A tyrosine near the start of the target's chain offered a binder two things at once: an aromatic ring to lie against and a hydroxyl group for hydrogen bonding. It belonged to a largely helical site on a winged helix-turn-helix domain-containing protein from Polynucleobacter.

Target sequence: MQSSLLNDAYLRFTQLLEALEASPSFPKLDHVEKKLLEFIVTHEKQGKPLLVGDVIYANDIGSPATLHRRIAYLEKQDLIRYGPDTDGRKKCIELTPKARDYWAKLSKCVIKAAGK

The starting design was a minibinder of 64 residues: MTVDEEIEEMSDEELKEYIEVFYNLLKFLKKRIEENGGSDRMEDAYILMKTIFMMLLERQAENQ

This is the structural model for those sequences.
């Protein structure tokens, strides 16, 4: 496949993304926060409960201190929530409807850019 | 509609076309990142596209 066609597809993606990010209601996340959210999305598709410790320690996204702060930020922004608390010992991370909408909009930009 | 739902609604022909495009896009982006150092935006795009590519492959495997 020609490199110019692939570069055009990437440029279409960036243009669609910029338009999406211009919306006041679209969540503004930095690189670390985006990586965390993607980690949570991919583990949700595996069907097992995702604990805070799994997010903090089962990846190389950042230091534990950084990731604790960014998980708290995601929760404050209503992008994640904690699932049913079993005696307050361990909490599962769940994606909110807001995070699912965020992911859907990003993914549509990619699919649209790739399709034409 | 979620990206999962869009992928499930794809025809077999559409699925094959998207898999080829995403494979080549990922290869293109990875080469650019390795050769020139990626920006945060380019790396974010790569990770997102890889996630979708894996979903497309899972959908194709279900047709088997």
């Amino acid at each position: 496949m020609q490199s110019s066609l692939l570069n055009d597809a990437y440029l279409r993606f960036t243009q669609l993304l910029e338009a999406l990010e211009a919306s006041p209601s679209f969540p503004k996340l930095d690189h670390v926060e985006k990586k965390l959210l993607e980690f949570i999305v991919t583990h949700e598709k595996q069907g097992k409960p995702l604990l805070v410790g799994d997010v903090i320690y089962a990846n190389d996204i950042g230091s534990p201190a950084t990731l604790h702060r960014r998980i708290a930020y995601l929760e404050k922004q209503d992008l994640i929530r904690y699932g049913p608390d079993t005696d307050g010992r361990k909490k599962c991370i769940e994606l909110t409807p807001k995070a699912r909408d965020y992911w859907a909009k990003l993914s549509k930009c990619v699919i649209k850019a790739a399709g034409k | 509609m979620t990206v999962d739902e869009e992928i499930e609604e794809m025809s077999d022909e559409e699925l094959k076309e998207y898999i080829e495009v995403f494979y080549n896009l990922l290869k293109f982006l990875k080469k650019r990142i390795e050769e020139n150092g990626g920006s945060d935006r380019m790396e974010d795009a790569y990770i997102l596209m890889k996630t979708i590519f894996m979903m497309l492959l899972e959908r194709q495997a279900e047709n088997q």

That tyrosine, target Y10, touched binder L29 and M42. The binder's second and third helices made most of the interface, covering nonpolar target residues such as L6, F13, V110 and I111, while polar contacts reached target H31, K34 and E38. All structures and binding changes described here were computed predictions, not experimental observations. Each variant was built on the current lead, the best design up to that point, and compared with it.

## Variant 1: A45H

A45H, in the binder's third helix, was predicted to boost binding. Alanine had touched only target F13. Histidine kept that contact and also reached target Y10, lying against it and forming a hydrogen bond. A ring with polar nitrogens probably suited this spot because it could engage both the aromatic surface and the hydroxyl. The edit was carried forward.

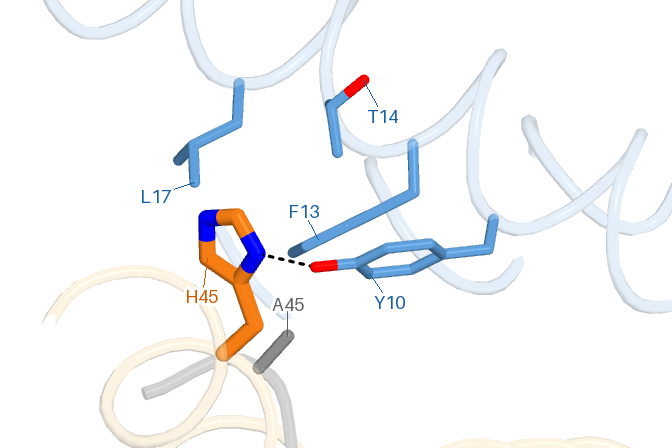
A45H beside target Y10, F13, T14 and L17, with the old side chain in gray, the new one in orange and target residues in blue. Throughout, dashed lines are the polar contacts of just the one model drawn; a bond that most other predictions lack is treated as absent in the text.

## Variant 2: E6Y and D44S

With E6Y in the first helix and D44S in the third, predicted affinity fell sharply. Binder position 6 shifted its contact from target K108 to I111. Binder D44 had made a hydrogen bond to target H31 and a salt bridge to target K34, whereas the short, neutral serine only grazed H31. Losing those polar links was a plausible cause, although the two edits were not tested separately. The lead was unchanged.

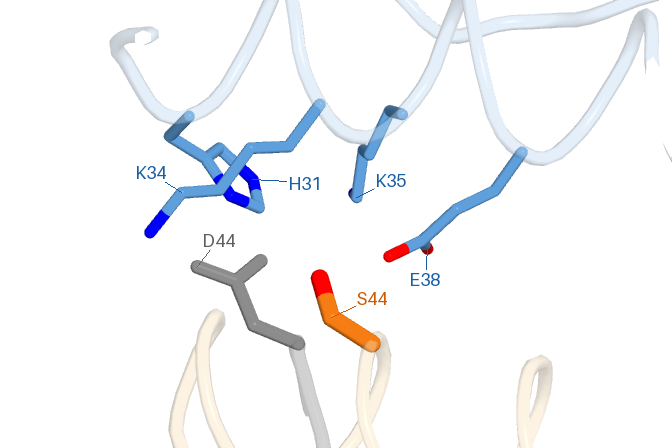
D44S with target H31, K34, K35 and E38.

## Variant 3: E6P

The E6P variant ranked lower than the current lead and was dropped. Proline touched target K108 just as glutamate had, but nearby binder V3 lost its backbone hydrogen bond to target R100. Proline lacks the amide hydrogen that normally stabilizes a helix, so it may have distorted the binder's first turns.

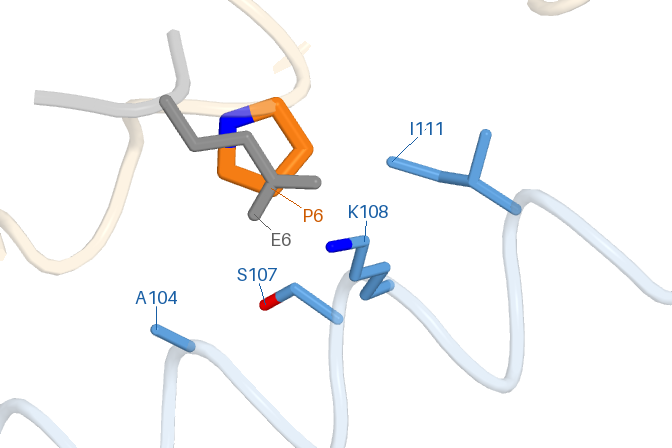
E6P near target A104, S107, K108 and I111.

## Variant 4: F28L

F28L, in the second helix, was expected to hurt binding. Phenylalanine had spanned target L6, N7 and Y10, while leucine reached only L6. The smaller side chain apparently could not cover as much of the target's helix, and the lead kept F28.

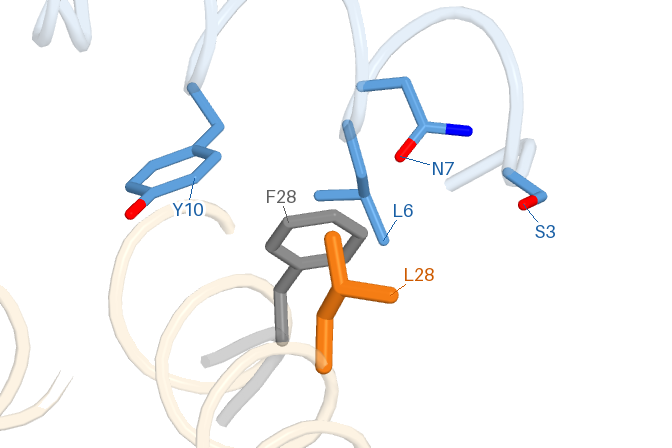
F28L facing target S3, L6, N7 and Y10.

## Variant 5: E6Y and L25F

Pairing E6Y with L25F, in the second helix, gave a design predicted to bind better. In the current lead, binder L25 had touched only target L6. Phenylalanine reached target L6, A9, Y10 and V110, bridging helices from opposite ends of the chain. Binder Y6 lay along target S107, K108 and I111, where glutamate had met only K108.

Both rings covered more surface, so neither could take sole credit. The presence of E6Y here did suggest that D44S had been the main liability in variant 2. Both new edits joined A45H in the lead.

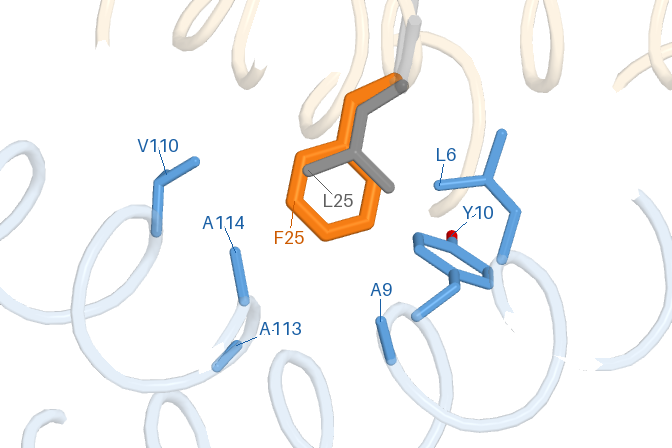
L25F among target L6, A9, Y10, V110, A113 and A114.

## Variant 6: V3I and T51I

V3I in the first helix and T51I in the third left predicted affinity about the same. Binder I3 kept the backbone hydrogen bond to target R100 and added packing against it. Binder I51 touched target E38 and V41 as well as the W103 that threonine had met. A few contacts disappeared elsewhere, including that of binder M55 with target V41, perhaps offsetting the gains. Neither edit was kept.

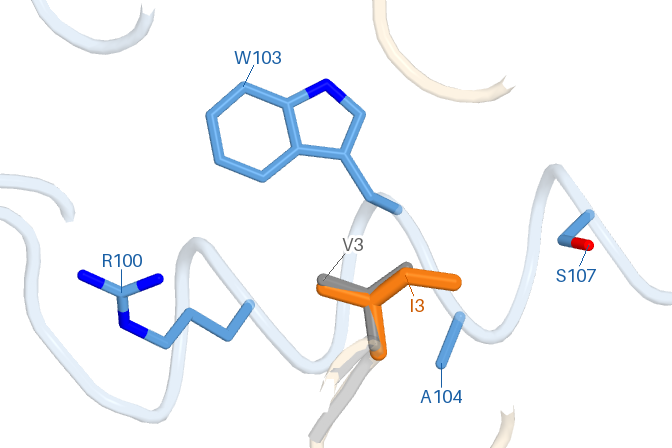
V3I with target R100, W103, A104 and S107.

## Variant 7: F22H

F22H, in the second helix, was predicted to diminish binding. Both rings contacted target V110 and I111, but these nonpolar side chains offered no hydrogen-bond partner for histidine's nitrogens. That mismatch may have explained the decline, along with binder Y6 losing touch with target I111. Phenylalanine stayed.

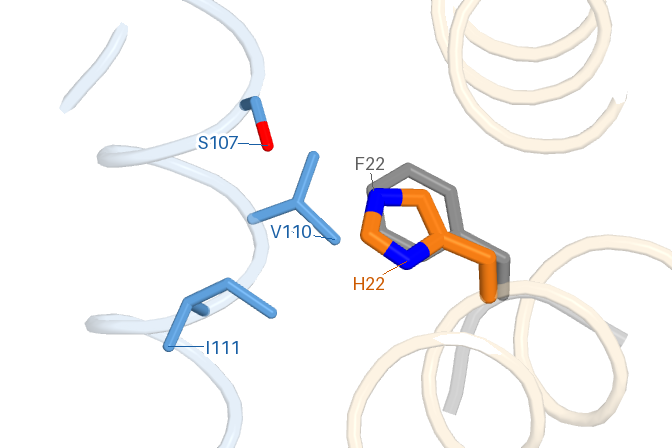
F22H against target S107, V110 and I111.

## Variant 8: K27T

The K27T variant ranked about level with the current lead. Neither lysine nor threonine at this second-helix position made a lasting contact with the target, which probably explained the indifference. The edit was not adopted.

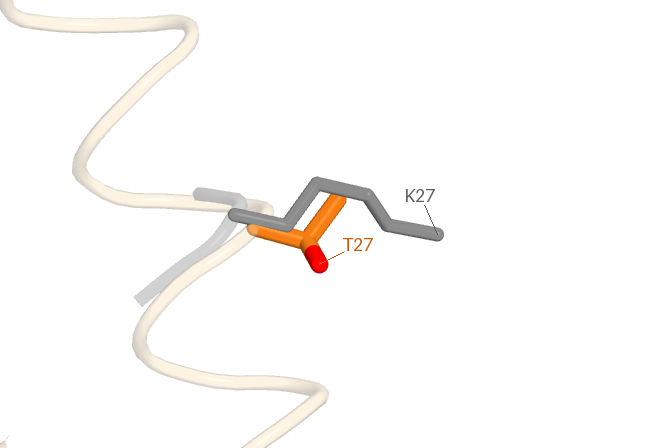
K27T, with no target residue close enough to be drawn.

## Variant 9: F28Y

F28Y made little difference to predicted binding. Tyrosine preserved the ring's contacts with target L6, N7 and Y10 and added a hydrogen bond to N7. Binder R32, however, lost its own bond to that asparagine, so one interaction seemed simply to replace another. The lead retained F28.

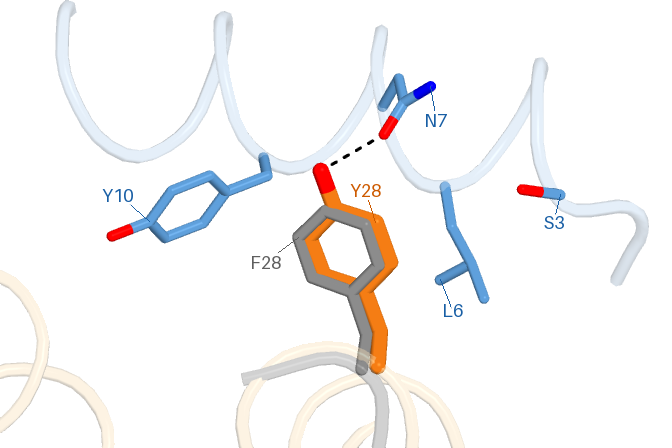
F28Y beside target S3, L6, N7 and Y10.

## Variant 10: L29E

After L29E, in the second helix, the design was predicted to bind far worse. Glutamate still touched target Y10, but it placed a charge where leucine had offered a nonpolar surface, and stripping water from a carboxylate is costly. Binder V3 also lost its hold on target R100 and W103, hinting at a wider shift in the fit. The edit was discarded.

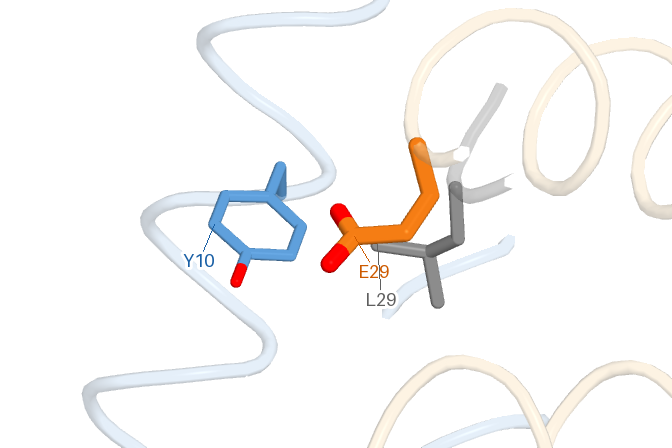
L29E next to target Y10.

## Variant 11: M42P and I47V

Two third-helix edits, M42P and I47V, together caused a large fall in predicted affinity. Their own contacts did not explain it: binder position 42 brushed target Y10 before and after, and position 47 stayed against target E38. Proline may have disturbed the helix, or the shorter valine may have fitted less closely. The distant backbone bond from binder V3 to target R100 was also lost. Neither edit went forward.

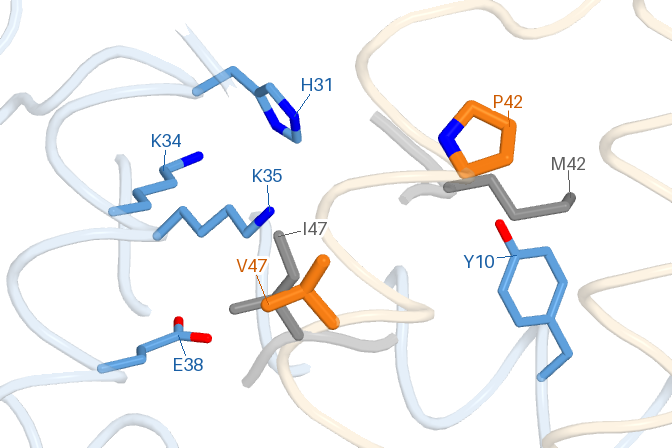
I47V and M42P with target Y10, H31, K34, K35 and E38.

## Variant 12: M55L

M55L, late in the third helix, was expected neither to help nor to hurt. Methionine had touched target V41 and W103, and leucine kept only V41, while neighboring binder M54 picked up target T42. This part of the interface seemed to tolerate a small rearrangement. The lead stayed as it was.

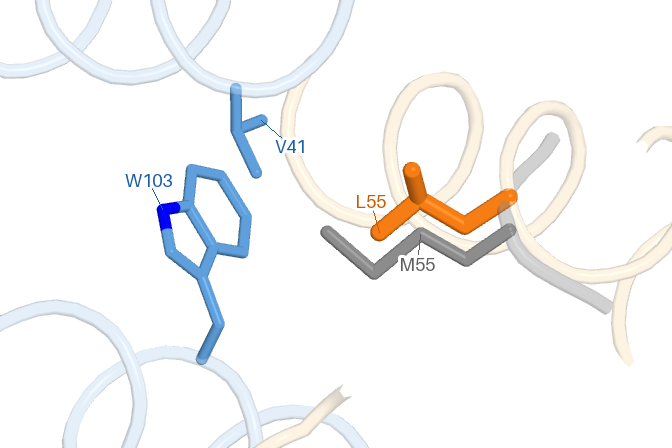
M55L near target V41 and W103.

## Variant 13: F28W

With F28W, predicted affinity held steady. Tryptophan covered the same target residues as phenylalanine, namely L6, N7 and Y10, and was not adopted. Three aromatic side chains had now performed similarly where leucine had ranked lower, suggesting that a broad, flat ring mattered more than its exact identity.

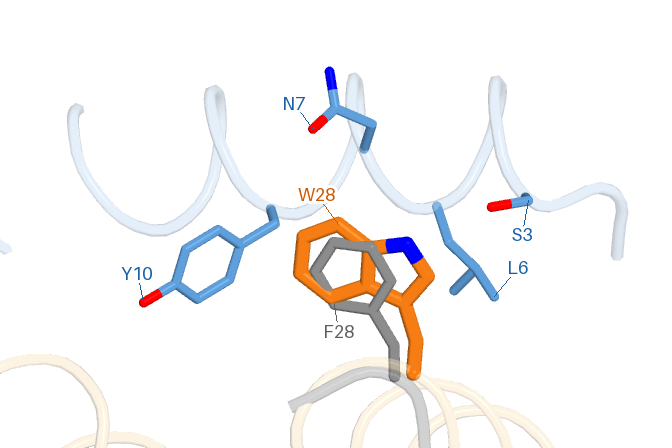
F28W alongside target S3, L6, N7 and Y10.

## Variant 14: F22A and I47S

The variant combining F22A and I47S ranked far lower and was set aside. Alanine gave up the contacts that binder F22 had made with target V110 and I111. Serine exchanged isoleucine's packing against target E38 for hydrogen bonds to target K35 and E38. The new bonds apparently could not make up for the lost nonpolar contact, though the share of each edit remained unknown.

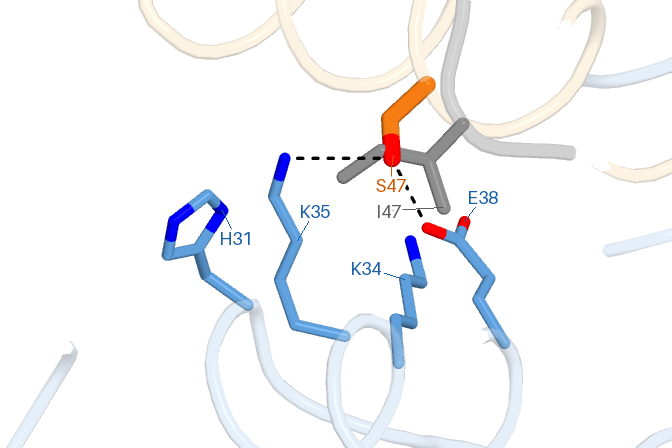
I47S facing target H31, K34, K35 and E38.

## Variant 15: F25E

F25E was predicted to diminish binding greatly. Phenylalanine had nestled among target L6, A9, Y10 and V110. With glutamate, the binder could not be placed reliably on the target, so there were no new contacts to interpret. A charge in place of a ring within this hydrophobic cluster was the likely problem, and F25 remained.

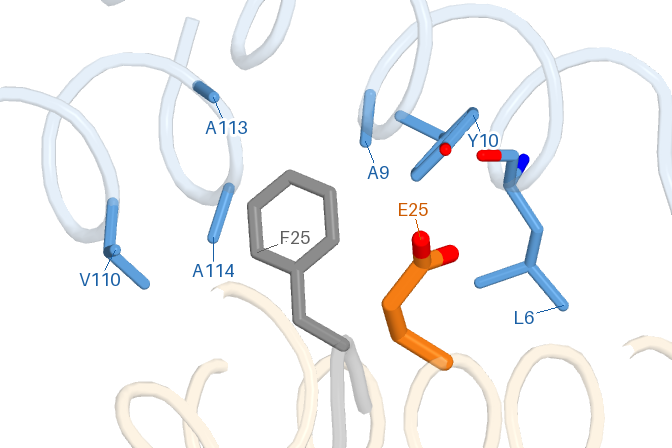
F25E with target L6, A9, Y10, V110, A113 and A114.

## Variant 16: L48Q

With L48Q, in the third helix, predicted affinity rose. Leucine had rested against target F13 and L106. Glutamine lost the first contact, kept the second and formed a hydrogen bond to target Y102. Its neutral amide probably suited this otherwise nonpolar region because a polar partner lay within reach. L48Q was carried forward with the three earlier edits.

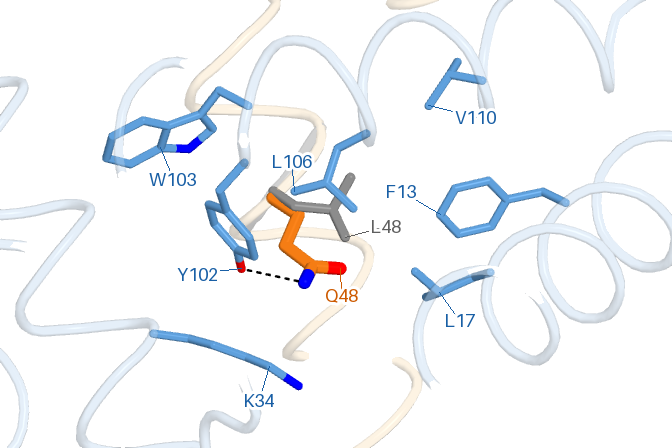
L48Q among target F13, L17, K34, Y102, W103, L106 and V110.

## Variant 17: F22I

The F22I variant was predicted to bind worse than the current lead. Isoleucine kept the contact with target V110 but missed I111, and binder M1 lost its backbone hydrogen bond to target D101. Hydrophobic character alone seemed insufficient at this position, and the edit was dropped.

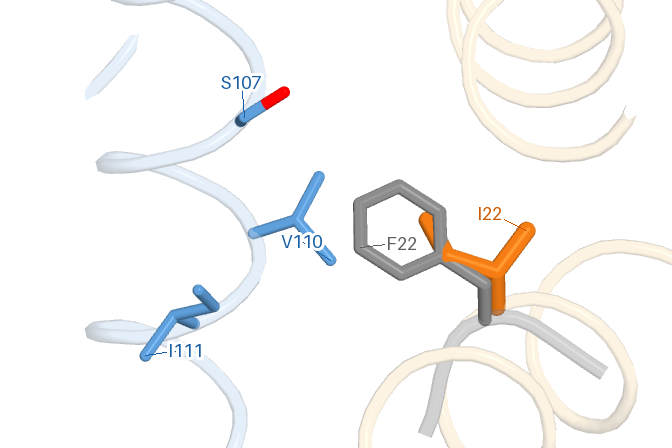
F22I beside target S107, V110 and I111.

## Variant 18: F22M

F22M was expected to hurt binding severely. Methionine likewise touched target V110 without I111. The bond from binder M1 to target D101 was again lost, and binder F25 no longer met target Y10. A flexible chain may have been a poor substitute for the rigid ring, although the contacts did not clearly explain why the penalty exceeded that of isoleucine. The lead kept F22.

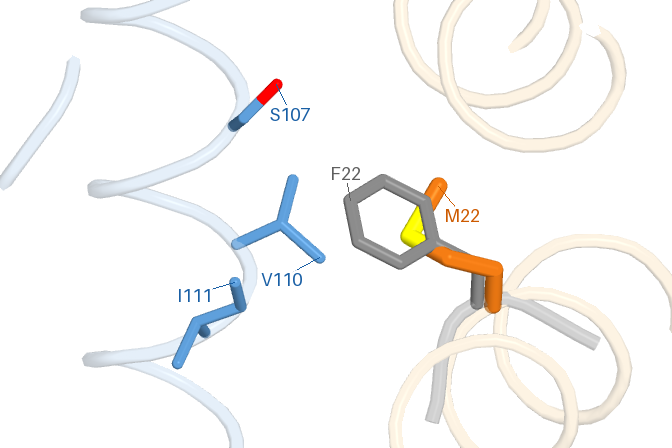
F22M near target S107, V110 and I111.

## Variant 19: M1E and E58R

M1E at the binder's amino terminus and E58R in its third helix produced no clear change in predicted affinity. Binder position 1 traded a backbone hydrogen bond to target D101 for a salt bridge to target K108. Binder position 58 lost its salt bridge to target K45, and the arginine only skimmed target V41 and T42. The effects may have cancelled, or both may have been small. Neither edit was retained.

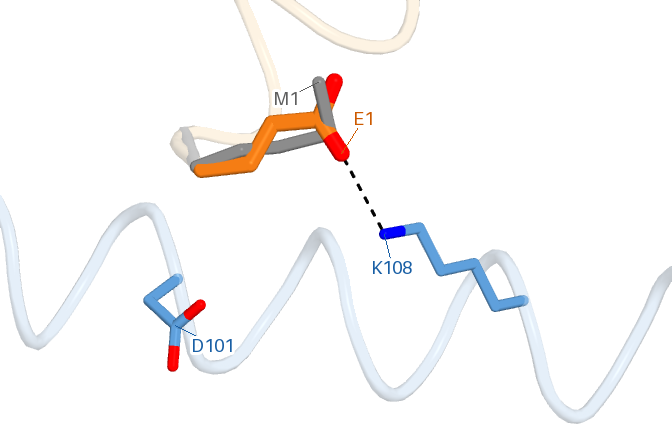
M1E with target D101 and K108.

## The final design

The best design was variant 16, which carried E6Y, L25F, A45H and L48Q. It ranked far higher than the starting design, and its interface was predicted with confidence.

Final sequence: MTVDEYIEEMSDEELKEYIEVFYNFLKFLKKRIEENGGSDRMEDHYIQMKTIFMMLLERQAENQ

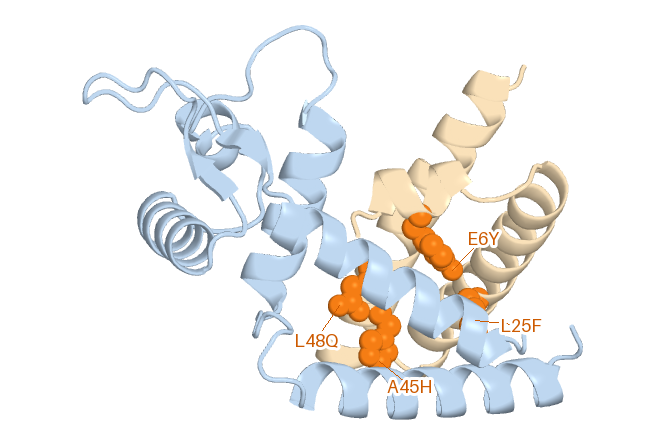
The whole final complex, with the target in pale blue, the binder in pale orange and the side chains that differ from the start as orange spheres.

## What the target favored

The predictions favored an aromatic face on the binder's second helix. At position 22, phenylalanine covered target V110 and I111 and outranked every replacement tried. Binder F25 bridged target L6, A9, Y10 and V110, although its gain came jointly with Y6 on the first helix. Binder position 28 accepted phenylalanine, tyrosine or tryptophan, and position 29 favored nonpolar leucine against target Y10.

On the third helix, the predictions favored polar side chains with specific partners: binder H45 with target Y10, binder Q48 with target Y102, and probably binder D44 with target H31 and K34. The substitutions tried at binder positions 1, 3, 27, 51, 55 and 58, some only in pairs, made little difference.

The predictions argued against glutamate at binder positions 25 and 29, smaller or more polar replacements for F22, loss of the ring at 28, and proline at 6 and possibly 42. Shortening binder I47 also deserved caution, though it was never tested alone. Extra contacts or hydrogen bonds did not by themselves raise predicted affinity, and seemed most useful when the nonpolar packing around them stayed largely intact.